# Mutations in a minibinder against a bacterial SnoaL-like protein

The starting design was a helical minibinder of 90 residues, modelled against a bacterial SnoaL-like domain-containing protein.

Target sequence: MKKIASLLCLAAVFACNNPKADTNTKPESTATSANEKLVKQYFEHFNNHDWQKMAAMYAEPADFKDPSLGPGIVKQTRKQIADKYTELQEVLTDVHDSVVQVYPSGEKNIIVEFVSTGTAPDGSKFELPICTVFTIENGLIVKDFTYYDNFEE

Starting binder: MEEEKRELRRLLRRLYRAALADPNRSIGGAAFGLLYQILKNIREENNFEGVEINLRVIREKFPGSPAVQELAEELLRLARRIIEKQRRAQ

This is the structural model for those sequences.
Amino acid sequence: MKKIASLLCLAAVFACNNPKADTNTKPESTATSANEKLVKQYFEHFNNHDWQKMAAMYAEPADFKDPSLGPGIVKQTRKQIADKYTELQEVLTDVHDSVVQVYPSGEKNIIVEFVSTGTAPDGSKFELPICTVFTIENGLIVKDFTYYDNFEE
Amino acid sequence: MEEEKRELRRLLRRLYRAALADPNRSIGGAAFGLLYQILKNIREENNFEGVEINLRVIREKFPGSPAVQELAEELLRLARRIIEKQRRAQ
């Protein structure tokens, strides 16, 4: 099920020596396609504020890296994940994540750039660009490594 | 005014670190979103009424951290002084 040189690969007439045959085009693996669909479903649950359904997408527990959880890798249970976002919603009742770009990387990783938005208690609208690396094994998120500008300057 | 804004930012960084040191890290997550907006209020918007509103919410949502409470109160006092100073300068 391997396919298709990218269009970039197909500009290939110039090199003339030893043609690397029509290139290995890598088919989208079934696991990678399922993982992209899983990440799409994650953001659907997030944006519906269905924290229980969102948390159920993680392994129990999962590894987190996130400035809001302090330095280093922190294990979170599904209950801890759901509770955190329930508390966030109490402050930012309209919190929303708008996906900008999705990058599959290998069989297990999906990298997502998105913008988190909300209305603060003072009425101002915040926007926070975020990058998250999801590692997915056996249909569950096992790592959620999240990066954004933090408070340290 | 610039001295007062620098002091607000310094206290705000201390508040952030106090929130991270709290054993209940989920509270730190909610506080972080508000702290990010407060920093924007100070640096980009000169919106010190917004600073006061958002700091009151932090104080109300995190009653179990004496360090957070003390720093939030200190920040509130400074923000209120800036608001009063701006009002008199009109």
């Amino acid at each position: 099920m391997k396919k298709i040189a990218s269009l970039l690969c197909l500009a290939a007439v110039f090199a003339c020596n030893n043609p690397k045959a029509d290139t290995n085009t890598k088919p989208e693996s079934t696991a990678t396609s399922a993982n992209e669909k899983l990440v799409k479903q994650y953001f659907e649950h997030f944006n519906n504020h269905d924290w229980q359904k969102m948390a159920a997408m993680y392994a129990e527990p999962a590894d987190f890296k996130d400035p809001s959880l302090g330095p280093g890798i922190v294990k979170q249970t599904r209950k801890q994940i759901a509770d955190k976002y329930t508390e966030l919603q109490e402050v930012l009742t309209d919190v929303h994540d708008s996906v900008v770009q999705v990058y599959p990387s290998g069989e297990k990783n999906i990298i997502v750039e998105f913008v988190s938005t909300g209305t603060a208690p003072d009425g101002s609208k915040f926007e926070l660009p975020i990058c998250t690396v999801f590692t997915i094994e056996n249909g569950l998120i096992v790592k959620d490594f999240t990066y954004y500008d933090n408070f340290e300057e | 005014m610039e001295e007062e804004k620098r002091e607000l930012r310094r206290l705000l960084r201390r508040l952030y670190r106090a929130a991270l040191a709290d054993p209940n890290r989920s509270i730190g997550g909610a506080a972080f979103g508000l702290l990010y907006q407060i920093l924007k209020n100070i640096r980009e918007e000169n919106n010190f009424e917004g600073v006061e509103i958002n700091l009151r919410v932090i104080r109300e949502k995190f009653p179990g951290s004496p360090a957070v409470q003390e720093l939030a109160e200190e920040l509130l006092r400074l923000a209120r002084r800036i608001i009063e100073k701006q009002r008199r300068a009109q």

Binder helix 2 supplied much of the interface. Its L35 and L39 joined L12, R13 and Y16 of helix 1 around target F151, while its L34 lay against target V91 and P121. Helix 3 also met the target's P121 and D122 loop, and binder R13, R17 and K61 formed salt bridges with target E153, E152 and E90, respectively.

All structures and mutation effects here were computed, not measured. Each round was compared with the reference, meaning the best design up to that point.

Round 1. R25S shortened an arginine in binder helix 2 that had no lasting contact with the target. Applied to this binder, it was predicted to be neutral for binding, and the starting design remained the reference. The serine found no partner either, so probably little was at stake in the exchange.

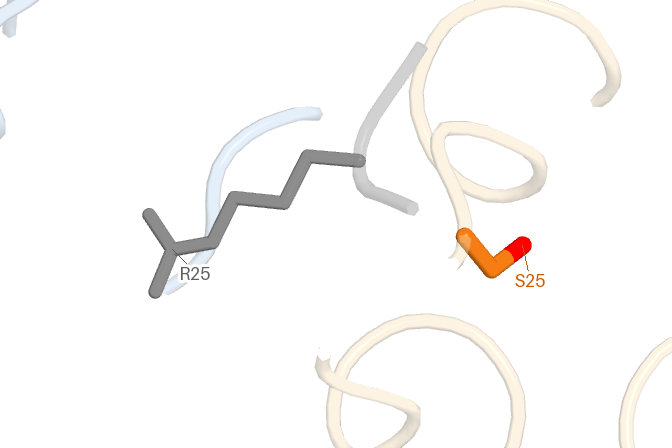
R25S is shown with the old binder laid onto the new pose, the old side chain gray and the new one orange; target residues, blue in the close-ups, are too distant to appear here. These views use one predicted model apiece and draw its polar contacts as dashes; the text goes by what most predictions agree on, which may be fewer bonds.

Round 2. R25E+Y36F+K61S reversed the charge at binder position 25, took the hydroxyl from Y36, which touched target L128, and shortened K61, which paired with target E90 and lay against V91. The combination worsened predicted binding greatly and was dropped. The binder could not be placed reliably, leaving no contacts to read. Losing positive charge against an acidic site was a plausible cause, though no single mutation could be blamed.

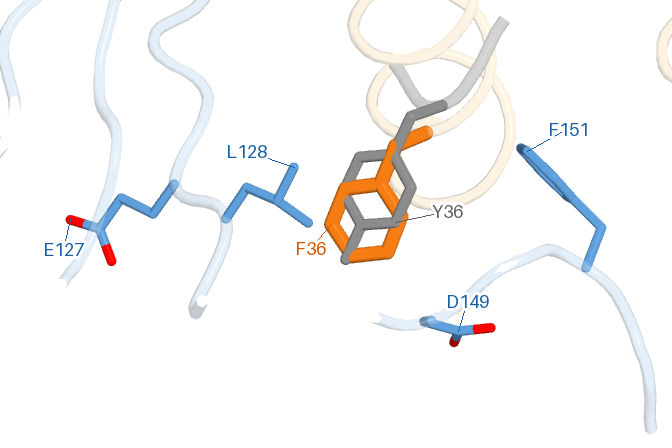
Y36F, one of this round's mutations, is shown with target E127, L128, D149 and F151.

Round 3. Y36F alone changed the helix 2 tyrosine that rested on target L128. I'd call it neutral for predicted binding, and it was not kept. The phenylalanine lay against target F126, D149 and F151 instead. The hydroxyl therefore seemed dispensable, which suggested that the loss in round 2 involved R25E, K61S or both.

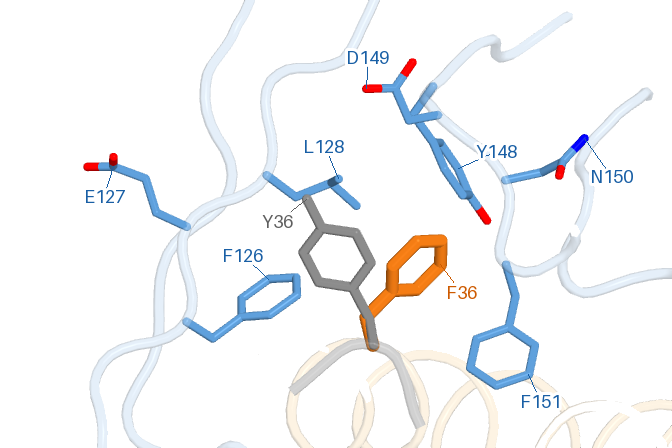
Y36F is shown among target F126, L128, D149 and F151.

Round 4. L34E put an acid in place of the helix 2 leucine that sat against target V91 and P121. Applied to this binder, it was predicted to be highly detrimental to binding and was discarded. No dependable model of the complex emerged. Valine and proline side chains offer a carboxylate nothing in return for the water it sheds, which probably explained the result.

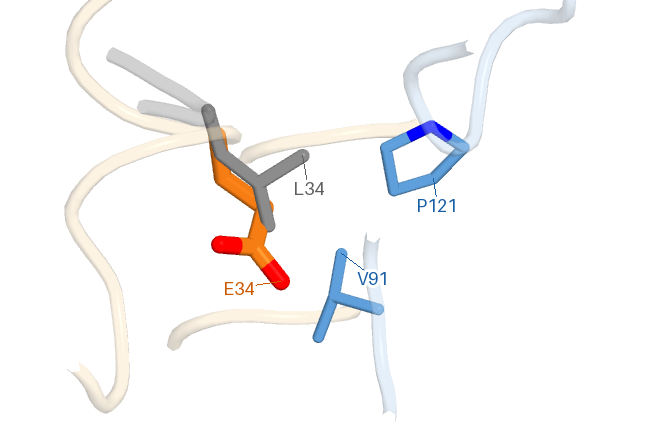
L34E is shown beside target V91 and P121.

Round 5. Y16R+R25Q+L39Y changed two binder residues that touched target F151, Y16 and L39, along with the unengaged R25. Together they improved predicted binding, and this design became the reference. Binder R16 formed a salt bridge with target E152, Y39 stayed against F151, and Q25 just grazed target L69, V74, Q76 and Q80. Binder K61 also gained a salt bridge to target E87. Better pairing with the target's acids was a reasonable explanation, but this round could not divide the credit.

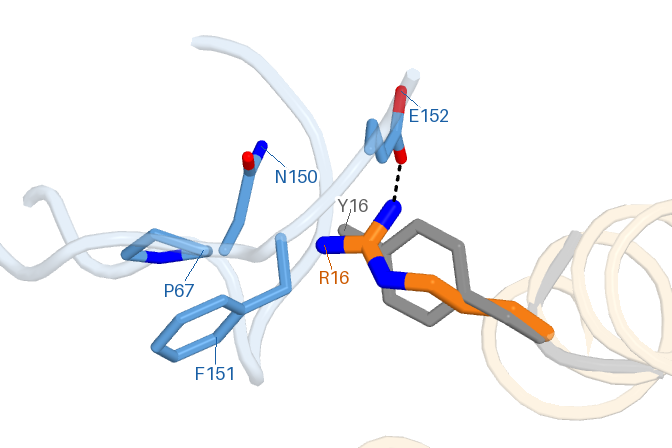
Y16R is shown with target P67, N150, F151 and E152.

Round 6. P63A replaced a binder loop proline that made no consistent contact with the target. I'd call it neutral for modelled binding, and the proline was retained. The alanine also stayed out of the interface, and the loop apparently did not depend on proline's rigidity.

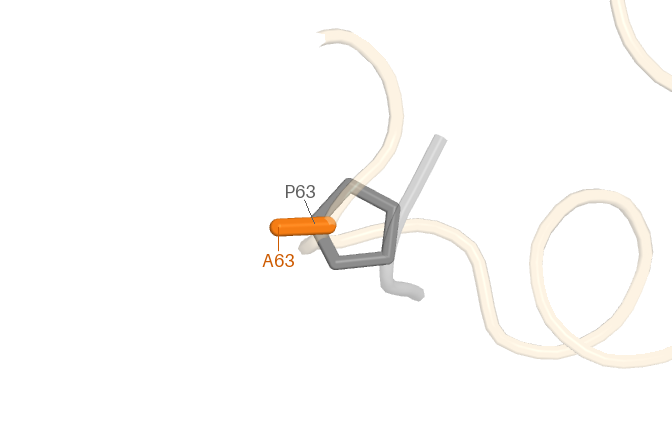
P63A is shown with no target residue near enough to draw.

Round 7. Q25R+Y36K+P63A restored arginine at the lightly engaged binder position 25, repeated the loop mutation, and replaced Y36, which now lay against target F126, L128 and F151. Applied to this binder, the set was predicted to be detrimental to binding and was not kept. Binder R25 hydrogen-bonded to the backbone of target L69. K36 made a salt bridge and a backbone hydrogen bond with target D149 but no longer reached F126. The missing ring may have outweighed these polar gains, although the mutations were not separated here.

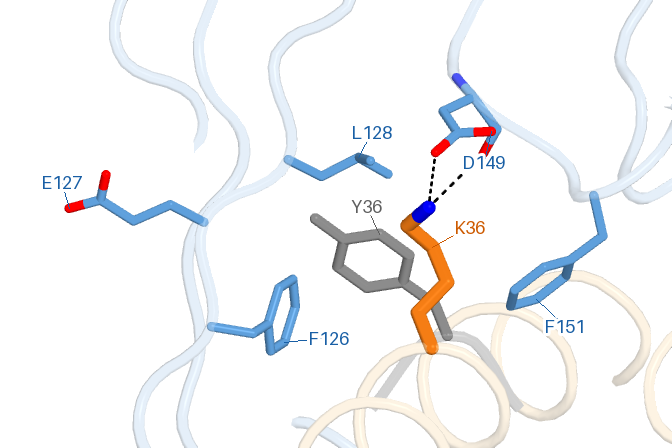
Y36K is shown with target F126, L128, D149 and F151.

Round 8. N54F replaced a helix 3 asparagine that, in the starting model, touched target D122 and hydrogen-bonded to its backbone. This mutation worsened computed binding sharply, and the reference stood. The binder's position became too uncertain to interpret. Phenylalanine cannot make that hydrogen bond, and its bulk may also have crowded the target loop.

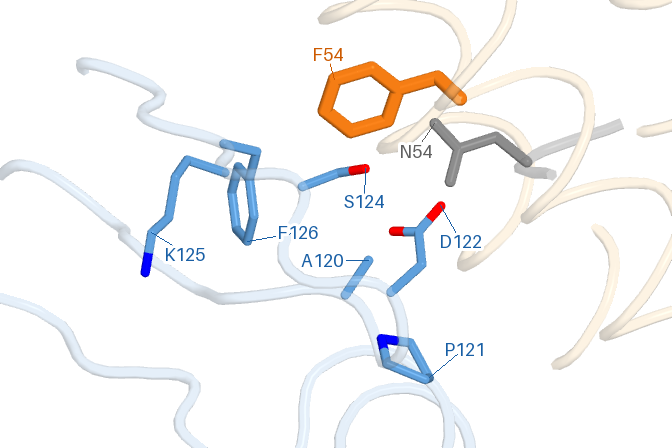
N54F is shown near target A120, P121, D122 and S124.

Round 9. R16I+L20I+I53F altered binder R16, which paired with target E152, L20, which touched target S68, and I53, which rested on target P121 and D122. I'd call the set a heavy loser for predicted binding, and it was dropped. It gave no trustworthy bound arrangement. Possible causes included the lost charge, a larger side chain against the target loop, and two beta-branched residues in helix 1, since such branching tends to disfavor helices.

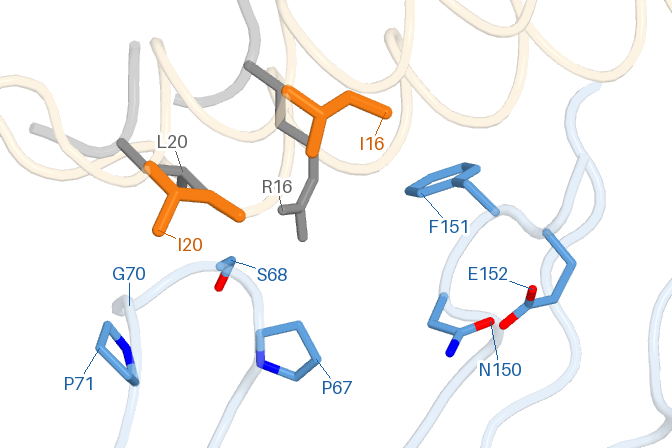
L20I and R16I are shown with target P67, S68, G70, F151 and E152.

Round 10. Q37R lengthened a helix 2 residue that touched target A120 and hydrogen-bonded to S124. Applied to this binder, it was predicted to be beneficial for binding and was carried into the reference. The arginine kept both contacts and added a hydrogen bond to the backbone of target K125. Elsewhere, binder R16 reached the backbone of target N150, and binder F32 met target L128. The longer reach probably helped, as might a positive charge near target D122.

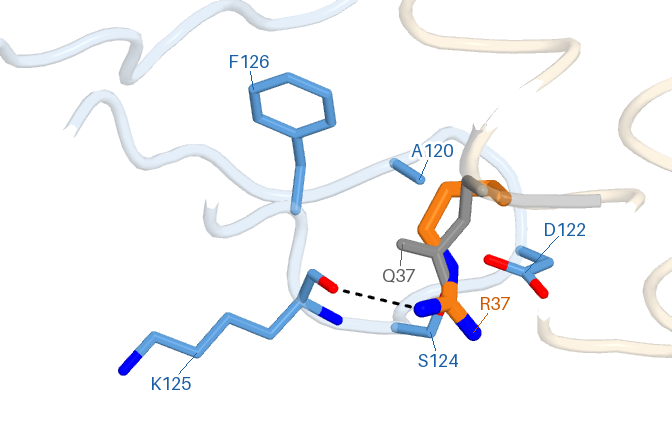
Q37R is shown with target A120, D122, S124, K125 and F126.

Round 11. Y36K, now alone, replaced the binder tyrosine that lay on target F126 and F151 and hydrogen-bonded to the E127 backbone. It worsened predicted binding by a wide margin and was rejected. The lysine touched target L128 and F151 and again paired with D149, but the F126 and E127 contacts were gone. Since phenylalanine had been tolerated earlier, the aromatic ring seemed to be what mattered, and a salt bridge did not make up for it.

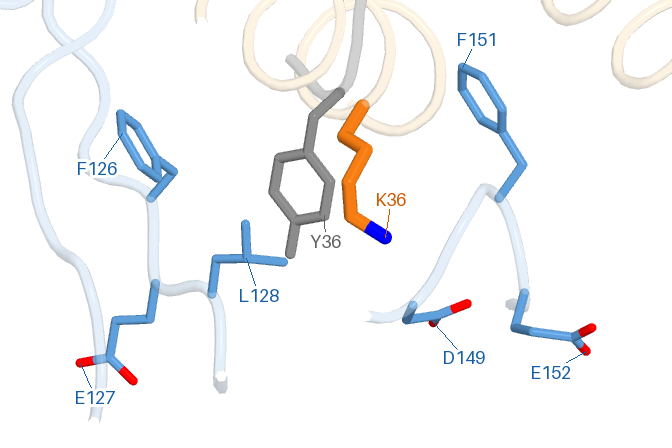
Y36K is shown among target F126, E127, L128, D149 and F151.

Round 12. R37P replaced the binder arginine that touched target A120 and hydrogen-bonded to S124 and the K125 backbone. I'd call it a loser for modelled binding, and R37 stayed. Proline held on to target A120 but made neither hydrogen bond. That loss probably contributed, and proline, which lacks a backbone NH, may also have strained helix 2.

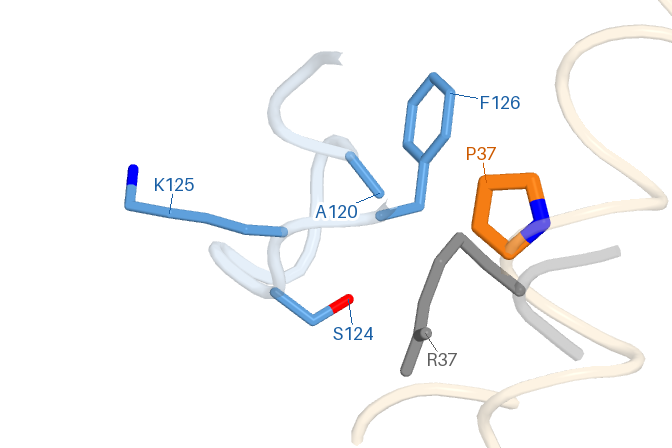
R37P is shown with target A120, S124, K125 and F126.

Round 13. R16Y put the starting tyrosine back in helix 1, where the arginine lay against target F151 and E152 and hydrogen-bonded to the N150 backbone. Applied to this binder, it was predicted to be strongly detrimental to binding and was not kept. The tyrosine touched target F151 and bonded to the P67 backbone, but engaged neither N150 nor E152. New salt bridges from binder R9 and R17 to target E153 and E152 did not compensate. This isolated one mutation from round 5 and suggested that arginine at position 16 suited the acidic loop particularly well.

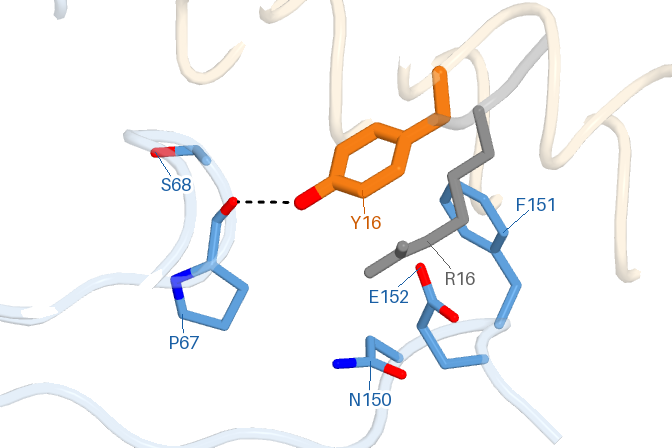
R16Y is shown with target P67, S68, N150, F151 and E152.

Round 14. R16L+Q25L+I53V changed the same binder arginine, along with Q25, by now hydrogen-bonded to target Q76 and the L69 backbone, and I53, which rested on target P121 and D122. These mutations greatly worsened expected binding and were set aside. Binder L16 touched only target F151, L25 had no stable partner, and V53 kept the isoleucine's contacts. Lost polar interactions at positions 16 and 25 seemed the likeliest cause, though an effect of I53V could not be excluded.

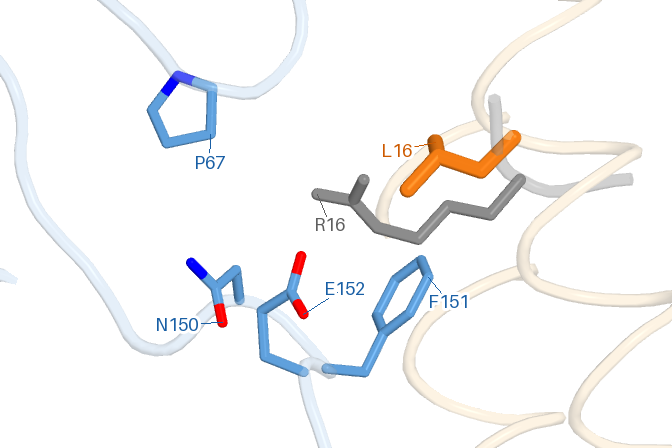
R16L is shown with target P67, N150, F151 and E152.

Round 15. R37E reversed the charge of the binder residue that contacted target A120, S124 and K125. I'd call it a severe loser for predicted binding, and the reference was unchanged. The glutamate touched target A120 and F126 and still hydrogen-bonded to S124, but lost the bond to the K125 backbone. Repulsion from target D122 would fit the pattern here, in which arginine fared best and glutamate cost more than even proline.

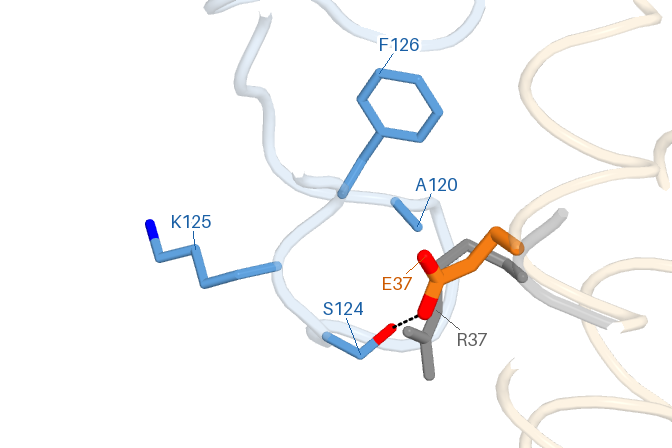
R37E is shown with target A120, S124, K125 and F126.

Round 16. G33V added a side chain to a helix 2 glycine that only brushed target F126. Applied to this binder, it was predicted to be beneficial for binding, and the variant became the reference. The valine settled against target L92 and F126, with no contacts gained or lost elsewhere. It most likely filled a hydrophobic gap that glycine had left open.

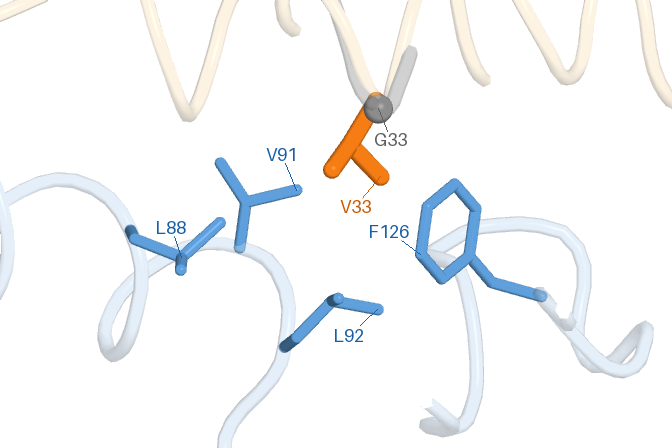
G33V is shown among target L88, V91, L92 and F126.

Round 17. G50R replaced a helix 3 glycine in marginal contact with target D122. It left predicted binding about where it was and was not adopted. The arginine lay against D122 without forming a salt bridge, while binder R37 gained one to that aspartate. The contacts did not explain why these additions brought no benefit.

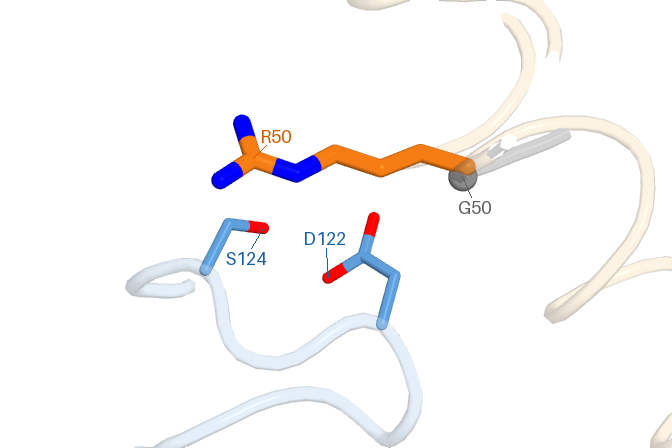
G50R is shown with target D122 and S124.

Round 18. N41R replaced a helix 2 asparagine that hydrogen-bonded to target D122. I'd call it neutral for computed binding, and N41 was retained. The arginine formed a salt bridge with the same aspartate, perhaps exchanging one polar interaction for another of similar worth.

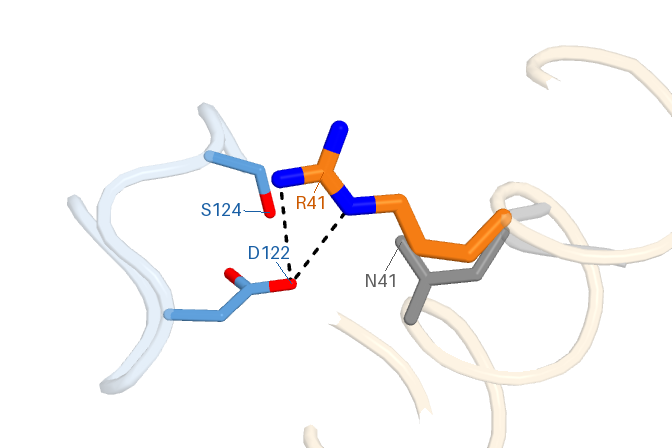
N41R is shown with target D122 and S124.

The best design overall was the reference from round 16. It carried Y16R+R25Q+G33V+Q37R+L39Y, ranked far above the start in predicted binding, and had a confidently modelled interface.

Final binder: MEEEKRELRRLLRRLRRAALADPNQSIGGAAFVLLYRIYKNIREENNFEGVEINLRVIREKFPGSPAVQELAEELLRLARRIIEKQRRAQ

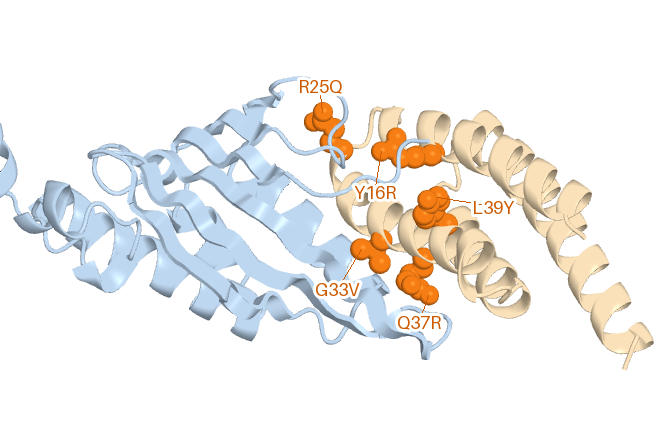
The whole final complex is shown with the target pale blue, the binder pale orange and the side chains that differ from the start as orange spheres.

Against this target, the predictions favored a hydrophobic face on binder helix 2. That meant valine at position 33 against target L92 and F126, leucine at 34 against target V91 and P121, and an aromatic ring at 36 among target F126, L128 and F151. Binder F32, L35 and Y39 also surrounded target F151, though none was varied alone.

Around that face, they favored arginine at binder position 16 for target N150 to E152, and arginine at 37 for the stretch from target A120 to F126. Asparagine at 54 suited target D122 much better than phenylalanine did. Binder Q25 near target Q76, I53 on target P121 and K61 near target E87 and E90 also belonged to the final interface, but their individual worth was not established.

The predictions argued against an acid at binder position 34 or 37, lysine at 36, proline at 37, a bulky ring at 54, and tyrosine or probably any hydrophobic residue at 16. Further arginines at 41 or 50 brought no predicted gain, so positive charge seemed to help only where it was well placed.